Student: The target is the bacterial hydrogenase maturation factor HypA: MHEYSLMEDVVGAILDSLKREGVTQQGAVKEVKLKVGALDIHSSESFAQAFTSLTQGTLLEGARLDLEIVPARITCAKCGYSGDIGVGEADGHQAEPVVECPQCGEPCVVTGGRGIHPIDIIIED

The starting binder is a nanobody of 113 residues: QVQLQESGGGLVQPGGSLRLSCAASGTIFVFDYMGWYRQAPGKERELVASIIWQIIKIYAESVEGRFTISRDNVKNTLYLQMNSLKPEDTAMYYCRDDETGSWGQGTQVTVSS

Backbone model:
């Protein structure tokens, strides 16, 4: 997982967007709402800490990060189990990760849980 | 040379909803930098929401959680879904293409009982 590299790209895109919109006042950004796929990161805590580190000295310093994890899913063809796969529960480096069904042990293909969804930025009026 | 036409404004009671539309014409490219602005009487025009590359959405704190900006690339139309409307949302609403600096003519939103 490349949490810091991913967060660098996210922070850069946000800062570029703020500059384009003419937002220049320190403290104007109140909150960043970010949804990230569970397969794209290894640790939600490390990902959030990267935000704090990478935003120091920027317009985003002090902004609250509202991080939501978009889970991946499995559906077991053998026993019918269906459930979410969270951060660190599957190898996100694989294009089609496989995990054992927690109910019957059957290998199940993990689906979903990838991508950066739209990023909401809240600025002070 | 982008031409923008807003619609969907009107008179609505507090707590109500409206959906504003901004039809864009005059270019064949997707408009990647668009926003909604509003101006109440006696006030400066202010940013309500903007969308950049379909991915980055910027909202004013006063509308957070109530308004959603979106874009339909097939219809070449920008939307503002406004829920839980308040009297302080009363204003003329303008669509803007930030790349060209073009403004629409505006659509009035009035929230009163």
């Amino acid at each position: 997982m490349h949490e810091y590299s991913l967060m660098e790209d996210v922070v850069g895109a946000i800062l570029d967007s703020l500059k384009r919109e003419g937002v220049t006042q320190q403290g104007a950004v109140k909150e960043v709402k970010l949804k990230v796929g569970a397969l794209d990161i290894h640790s939600s805590e490390s990902f959030a800490q990267a935000f704090t580190s990478l935003t120091q000295g920027t317009l985003l310093e002090g902004a609250r990060l509202d991080l939501e994890i978009v889970p991946a899913r499995i559906t077991c063809a053998k026993c019918g189990y269906s459930g979410d796969i969270g951060v660190g529960e599957a190898d996100g480096h694989q294009a089609e990760p496989v995990v054992e069904c927690p109910q019957c042990g059957e290998p199940c293909v993990v689906t979903g849980g990838r991508g950066i969804h739209p990023i909401d930025i809240i600025i002070e009026d | 040379q982008v031409q923008l036409q807003e619609s969907g404004g009107g008179l609505v009671q507090p707590g109500g909803s409206l959906r504003l539309s901004c039809a864009a014409s005059g270019t064949i490219f997707v408009f990647d930098y668009m926003g909604w602005y509003r101006q109440a009487p006696g006030k400066e025009r202010e940013l309500v929401a903007s969308i950049i590359w379909q991915i980055i959405k910027i909202y004013a704190e006063s509308v957070e959680g109530r308004f959603t900006i979106s874009r339909d690339n097939v219809k070449n139309t920008l939307y503002l879904q406004m829920n839980s409307l308040k009297p302080e949302d009363t204003a003329m609403y303008y669509c803007r293409d930030d790349e060209t600096g073009s403004w629409g003519q505006g659509t009035q939103v009035t929230v009163s009982s």

Where do they meet?

Tutor: The site combines a HypA helix, from Ala13 to Glu21, with a strand from Ile119 to Ile123 and its flanking loops. The binder's CDR2 and the framework just after it pair with that strand through backbone hydrogen bonds. Numbering is sequential along each chain and follows no antibody scheme. All structures and binding effects here are computed predictions, not experimental findings.

Student: The first trial changes binder Asp98 to Leu, in CDR3. Does it bind more tightly than the starting design?

Tutor: Yes, it is predicted to bind more tightly. Asp98 puts a negative charge near target Glu21, whereas Leu rests against that residue. Binder Tyr37 also gains a hydrogen bond to Glu21, and Leu47 a contact with it. Removing the repulsion probably lets the glutamate settle against the binder. Leu98 is kept.

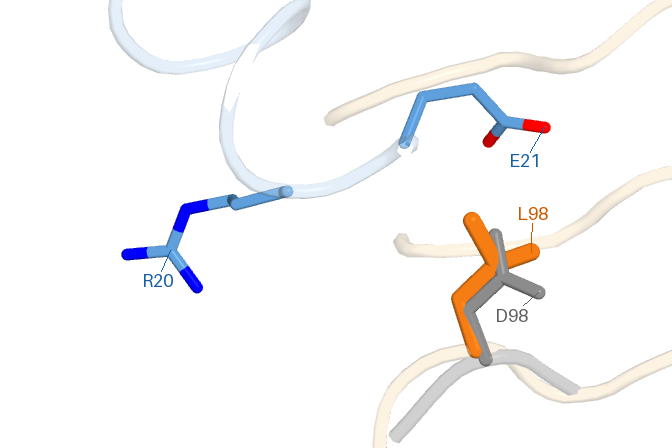
Asp98 to Leu, with the old side chain gray, the new one orange, and target Arg20 and Glu21 blue. Dashes in these pictures mark polar contacts in a single prediction; the discussion ignores those that don't recur across predictions.

Student: Is the interaction likely to be reinforced by Ile58 to Val, in CDR2?

Tutor: No, it is predicted to be severely undermined. Ile58 bridges target Ser17 and Glu21 on the helix and Ile121 and Ile123 on the strand. The variant has no reliably modelled complex, so I can only infer that Val, one carbon smaller, fills that space poorly.

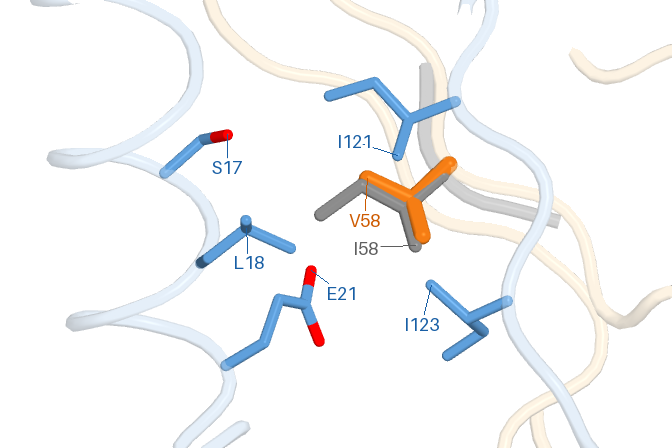
Ile58 to Val, beside target Ser17, Leu18, Glu21, Ile121 and Ile123.

Student: What about Ile52 to Val with Ile56 to Val, both in CDR2? Worth it?

Tutor: Probably not; binding is predicted to fall. Position 52 still touches target Ser17. Position 56 keeps Ser17 and Ile119 but loses Ala13 and Ile121, which suggests that less hydrophobic surface is buried, though this trial cannot separate the mutations.

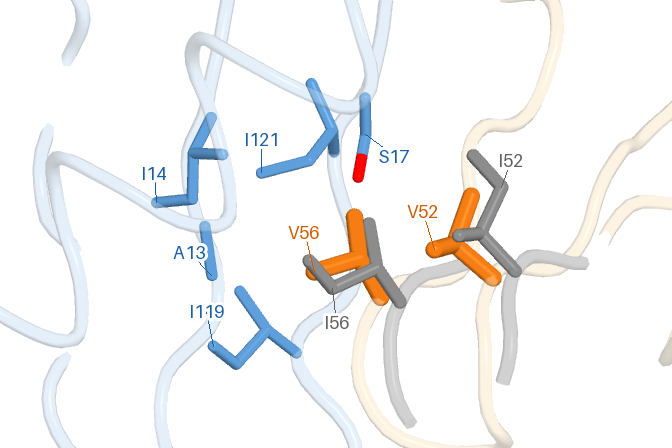
Ile52 to Val and Ile56 to Val, near target Ala13, Ser17, Ile119 and Ile121.

Student: How would you rate Gln54 to Val, in CDR2, together with Leu98 to Ser?

Tutor: Very harmful, according to the prediction. Gln54 only grazes target Pro118, while Leu98 lies against Glu21. The variant cannot be placed with confidence. Losing the leucine's contact is a plausible cause, but either mutation could contribute.

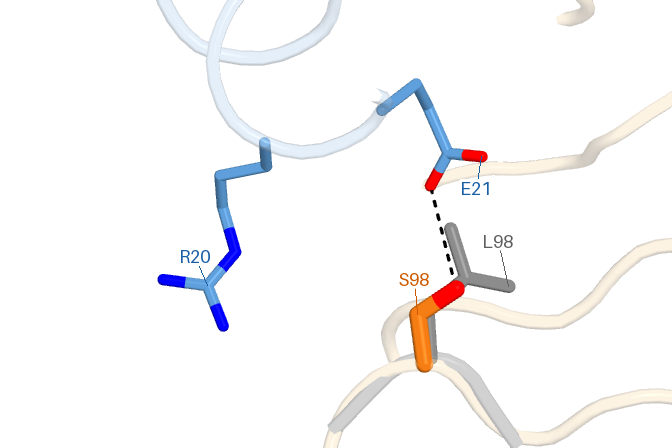
Leu98 to Ser, with target Arg20 and Glu21.

Student: Does Ile58 to Trp bind more tightly than the best design so far?

Tutor: No, it is expected to bind far less tightly. No dependable pose emerges to show what replaces the isoleucine's contacts. The broad indole ring is probably too large for the space between the target's helix and strand.

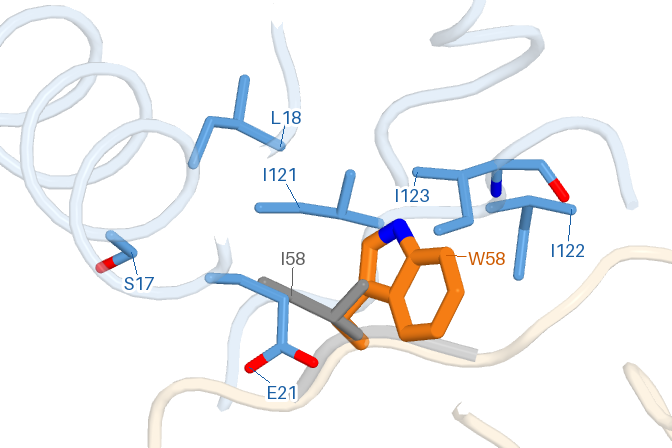
Ile58 to Trp, laid onto the earlier design's pose, with target Ser17, Glu21, Ile121 and Ile123.

Student: Is Ile56 to Ser likely to strengthen the interaction?

Tutor: No, the prediction is a much weaker one. Ile56 nestles among target Ala13, Ser17, Ile119 and Ile121, a mostly nonpolar patch. A small polar serine would presumably cover it poorly, although the variant's pose is too uncertain to show this.

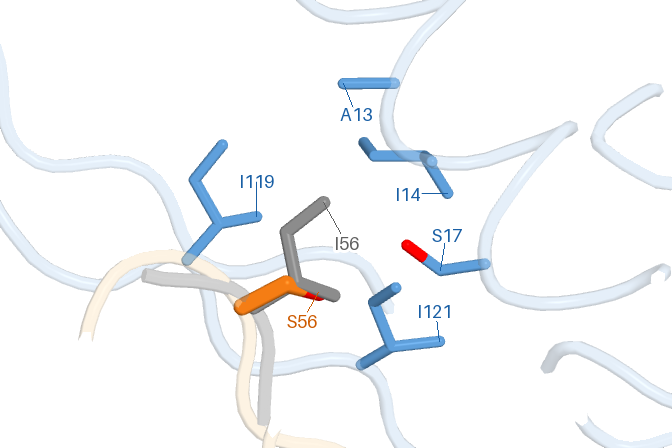
Ile56 to Ser, overlaid on the earlier design's pose, with target Ala13, Ser17, Ile119 and Ile121.

Student: Is Ile56 to Val worth making on its own?

Tutor: Probably not; predicted binding drops. Val retains target Ser17 but loses Ala13, Ile119 and Ile121. Shortening this side chain is therefore a setback even with Ile52 intact. The best design so far still carries only Leu98.

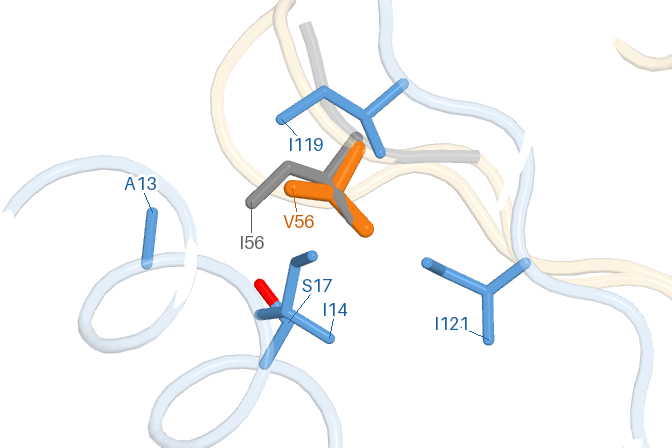
Ile56 to Val, among target Ala13, Ile14, Ser17, Ile119 and Ile121.

Student: How does Tyr59 to His, in CDR2, rate?

Tutor: Strongly harmful, as modelled. Tyr59 lies against target Asp120 and Ile122. His trades those contacts for a hydrogen bond to Asp120 and keeps the backbone bonds to Ile121 and Ile123. Elsewhere, binder Lys57 gains contact with Asp120, but Leu47 leaves target Glu21, and binder Glu61 nears the like charge of Asp125. The new hydrogen bond apparently cannot offset the other shifts.

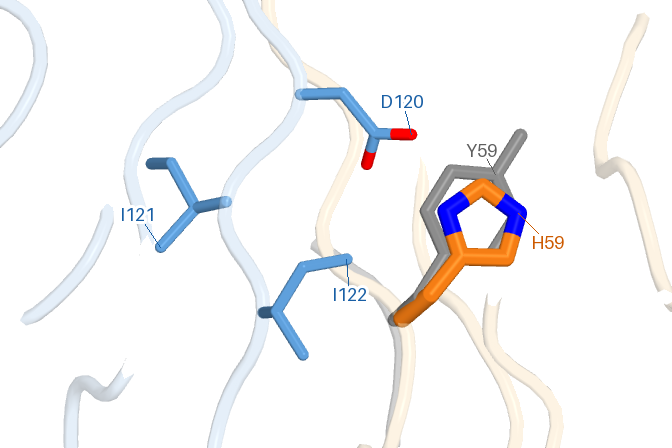
Tyr59 to His, beside target Asp120, Ile121 and Ile122.

Student: With Lys57 to Asn and Tyr59 to Val, both in CDR2, does the binder hold on more tightly?

Tutor: Yes, tighter binding is predicted. Both positions keep their backbone bonds to the strand. Asn57 gives up the lysine's contact with target Pro118 to touch and hydrogen-bond with Asp120, while Val59 loses the tyrosine's contacts. Binder Ile58 now reaches target Leu18 and Ala60 meets Asp125, although binder Glu61 loses its backbone bond to Asp125 and sits near its charge.

So the ring at 59 is dispensable here, and its loss alone may not explain the histidine result. Neither mutation can take sole credit, and both are carried forward with Leu98.

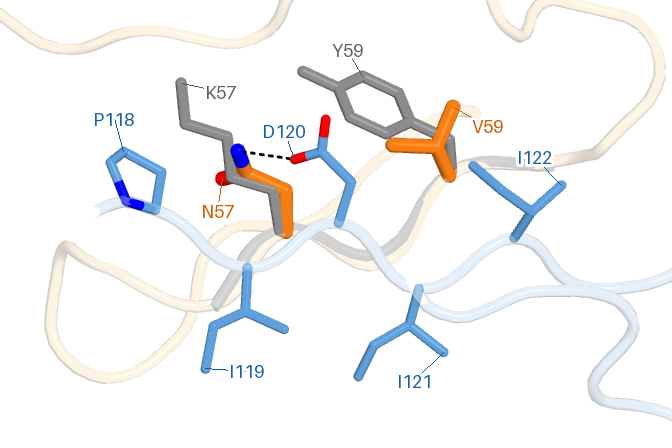
Lys57 to Asn and Tyr59 to Val, along target Pro118 through Ile122.

Student: Would Ser50 to His, in CDR2, reinforce the interaction?

Tutor: No, it is expected to undermine it badly. Ser50 hydrogen-bonds to target Glu21, which other binder side chains also surround. The variant yields no trustworthy pose, but a ring may simply not fit where the small hydroxyl does.

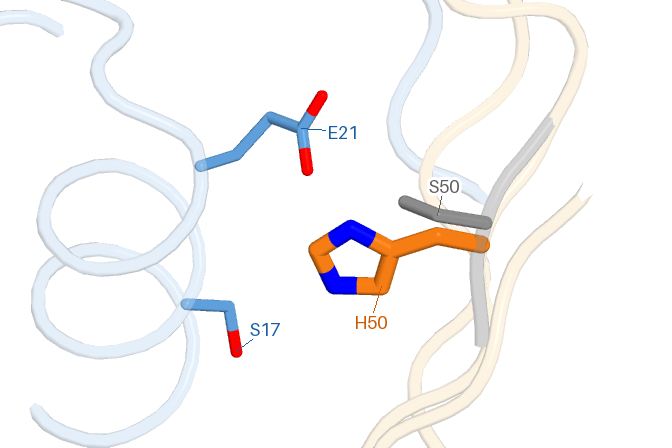
Ser50 to His, with target Ser17 and Glu21.

Student: I'm thinking about Tyr33 to Asn, in CDR1. Worth it?

Tutor: Probably, yes. A gain in binding is predicted. Tyr33 leans on target Arg20, which Asn hardly reaches. However, binder Trp53 now lies against Arg20 and hydrogen-bonds to target Asp16. The smaller residue may give its neighbour room to make better contacts. Asn33 joins the best design so far.

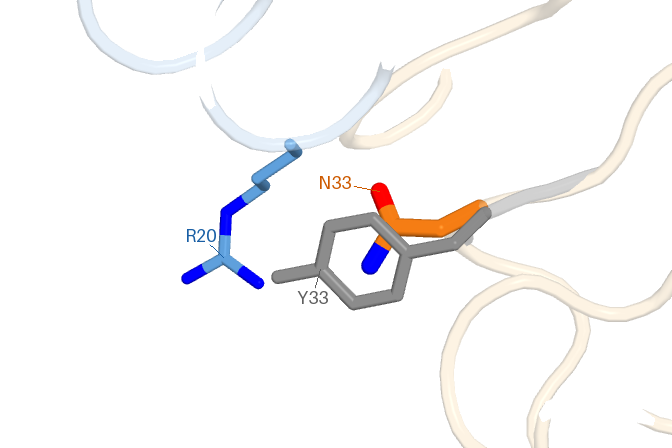
Tyr33 to Asn, beside target Arg20.

Student: How would you rate Ile58 to Glu with Leu98 to Gly?

Tutor: Most likely very harmful to predicted binding. Both original residues touch target Glu21, and Ile58 also meets Ser17, Leu18, Ile121 and Ile123. With no credible pose, chemistry is the only guide: Glu would bring charge into a greasy groove beside another glutamate, and Gly removes a contacting side chain. Their shares of the loss are unknown.

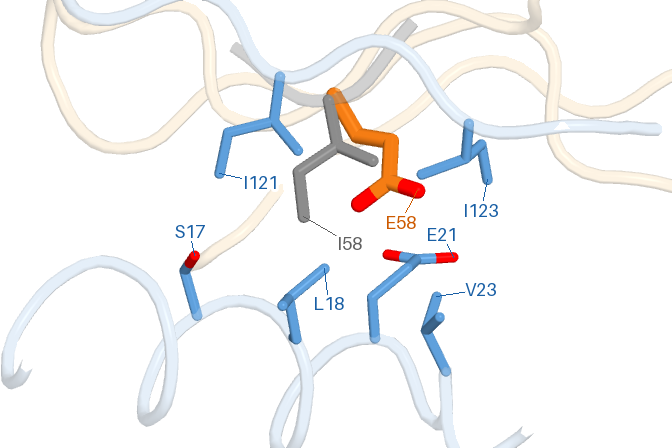
Ile58 to Glu, laid onto the earlier design's pose, with target Leu18, Glu21, Ile121 and Ile123.

Student: On the present background, does Ile58 to Val bind more tightly?

Tutor: No, much less tightly in the prediction. This time there is a pose: Val keeps target Glu21 and Ile123 but loses Ser17, Leu18 and Ile121. Binder Tyr37 and Leu98 also stop pressing against Glu21, and Ile55 leaves target Ile116. One missing carbon seems to loosen the interface well beyond its own position.

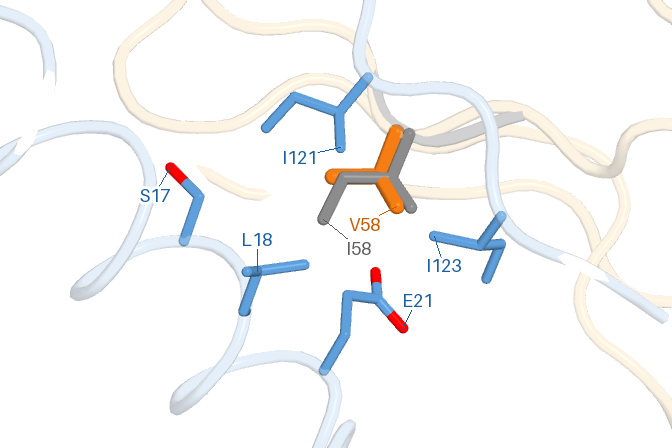
Ile58 to Val, among target Ser17, Leu18, Glu21, Ile121 and Ile123.

Student: Are Ile52 to Leu and Ile56 to Leu together likely to reinforce the interaction?

Tutor: No, they are predicted to weaken it. Leu52 keeps target Ser17 and adds Arg20, while Leu56 swaps Ala13 for Ile14. Meanwhile binder Trp53 loses its hydrogen bond to Asp16, Tyr37 its close fit against Glu21, and Ile55 its contact with Ile116. Leu and Ile are the same size, so branching probably matters at one or both positions.

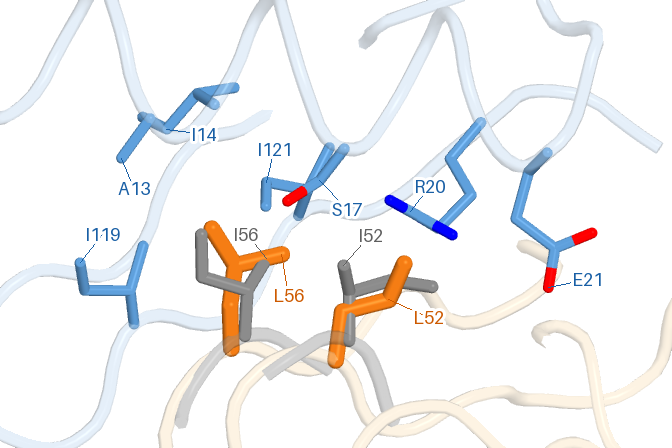
Ile52 to Leu and Ile56 to Leu, with target Ala13, Ile14, Ser17, Arg20, Ile119 and Ile121.

Student: Is Asn57 to Asp with Leu98 to Ile worthwhile?

Tutor: Probably not; binding is predicted to fall sharply. Asp57 keeps the backbone pairing and still touches target Asp120, but a like charge replaces the hydrogen bond. Ile98 only brushes Arg20 and Glu21, and binder Ile55 loses target Ile116. Repulsion and a poorer fit may both contribute.

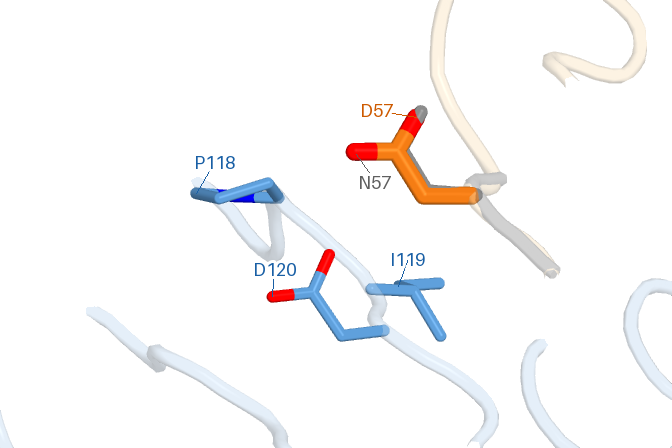
Asn57 to Asp, beside target Pro118, Ile119 and Asp120.

Student: How does Leu98 to Phe rate?

Tutor: Very harmful, by the computed result. Phe still contacts target Glu21, as Leu does. Binder Tyr37 no longer rests against Glu21, and binder Glu64 approaches the like charge of target Glu31. The ring may crowd its neighbours, but these changes do not fully explain so large a loss.

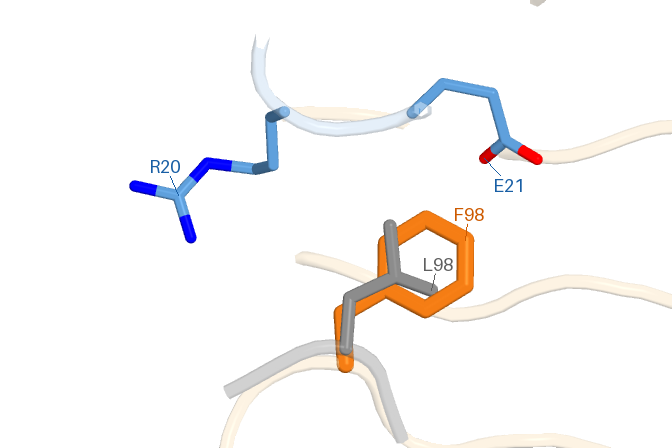
Leu98 to Phe, with target Arg20 and Glu21.

Student: Does combining Ile56 to Leu with Asn57 to Tyr give tighter binding than the best design so far?

Tutor: No, far weaker binding is expected. Leu56 keeps the isoleucine's partners and adds target Ile14. Tyr57 keeps the backbone bonds but leaves Asp120 for Pro118. Binder Trp53 trades its hydrogen bond to Asp16 for simple contact with Ala13 and Asp16, while Ile55 loses target Ile116 and Ile58 loses Leu18. The lost hydrogen bonds may outweigh the added contacts, but neither mutation is isolated.

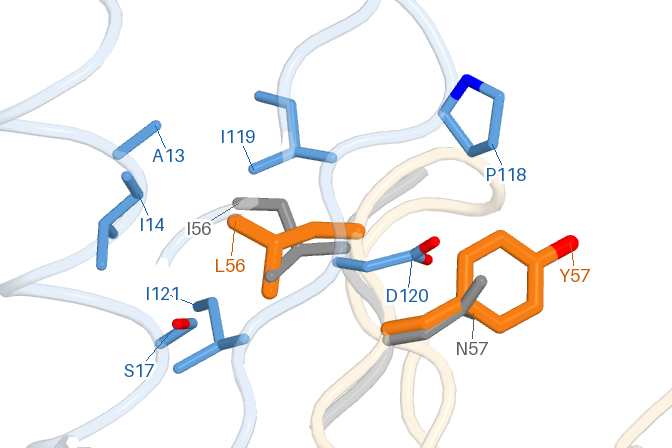
Ile56 to Leu and Asn57 to Tyr, with target Ala13, Ile14, Ser17 and Pro118 through Ile121.

Student: Is the interaction likely to be reinforced by Ile56 to Asp?

Tutor: No, it is predicted to be greatly undermined. The variant has no convincing placement on HypA. Burying a carboxylate where Ile56 meets target Ala13, Ile119 and Ile121 would presumably strip away its water with no opposite charge to compensate.

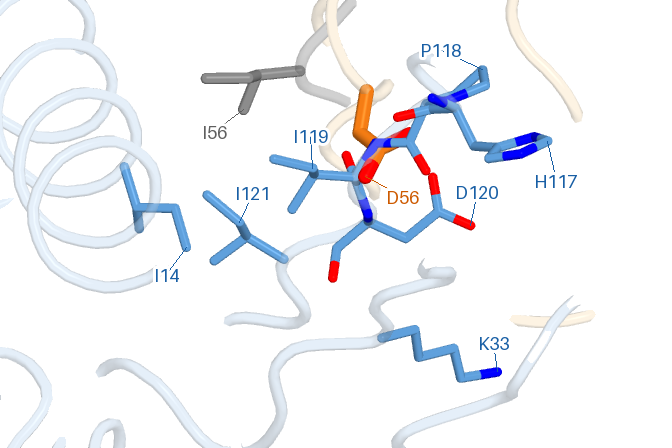
Ile56 to Asp, overlaid on the earlier design's pose, with target Ile14, Lys33 and His117 through Ile121.

Student: Which design comes out best overall?

Tutor: The one carrying Tyr33 to Asn, Lys57 to Asn, Tyr59 to Val and Asp98 to Leu. It is predicted to bind far better than the start, and its interface is modelled with confidence. Its sequence is: QVQLQESGGGLVQPGGSLRLSCAASGTIFVFDNMGWYRQAPGKERELVASIIWQIINIVAESVEGRFTISRDNVKNTLYLQMNSLKPEDTAMYYCRDLETGSWGQGTQVTVSS

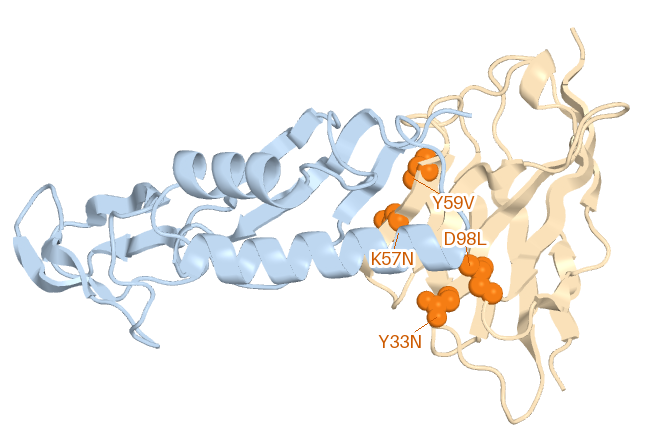
The whole final complex, with HypA pale blue, the binder pale orange, and side chains that differ from the start as orange spheres.

Student: So what does this target want from a binder?

Tutor: The predictions favor a backbone that pairs with HypA's strand from Ile119 to Ile123, with binder Ile56 and Ile58 filling the groove between strand and helix. Every variant that replaces either isoleucine fares worse, even with Val.

Around target Glu21, they favor hydrogen bonds from binder Tyr37 and a small Ser50, plus an uncharged Leu98, which does better than Asp or Phe. Near target Asp120, they favor a neutral hydrogen-bonding Asn57, in combination with Val59. A smaller Asn33 appears to let binder Trp53 engage target Asp16 and Arg20. Salt bridges from binder Glu64 to target Lys33 and from binder Glu99 to target Arg20 add to the modelled interface, though no trial tests them.

They argue against bulky rings at 50, 58 and 98, against shorter or polar side chains in the groove, and against acidic residues facing target Glu21 or Asp120.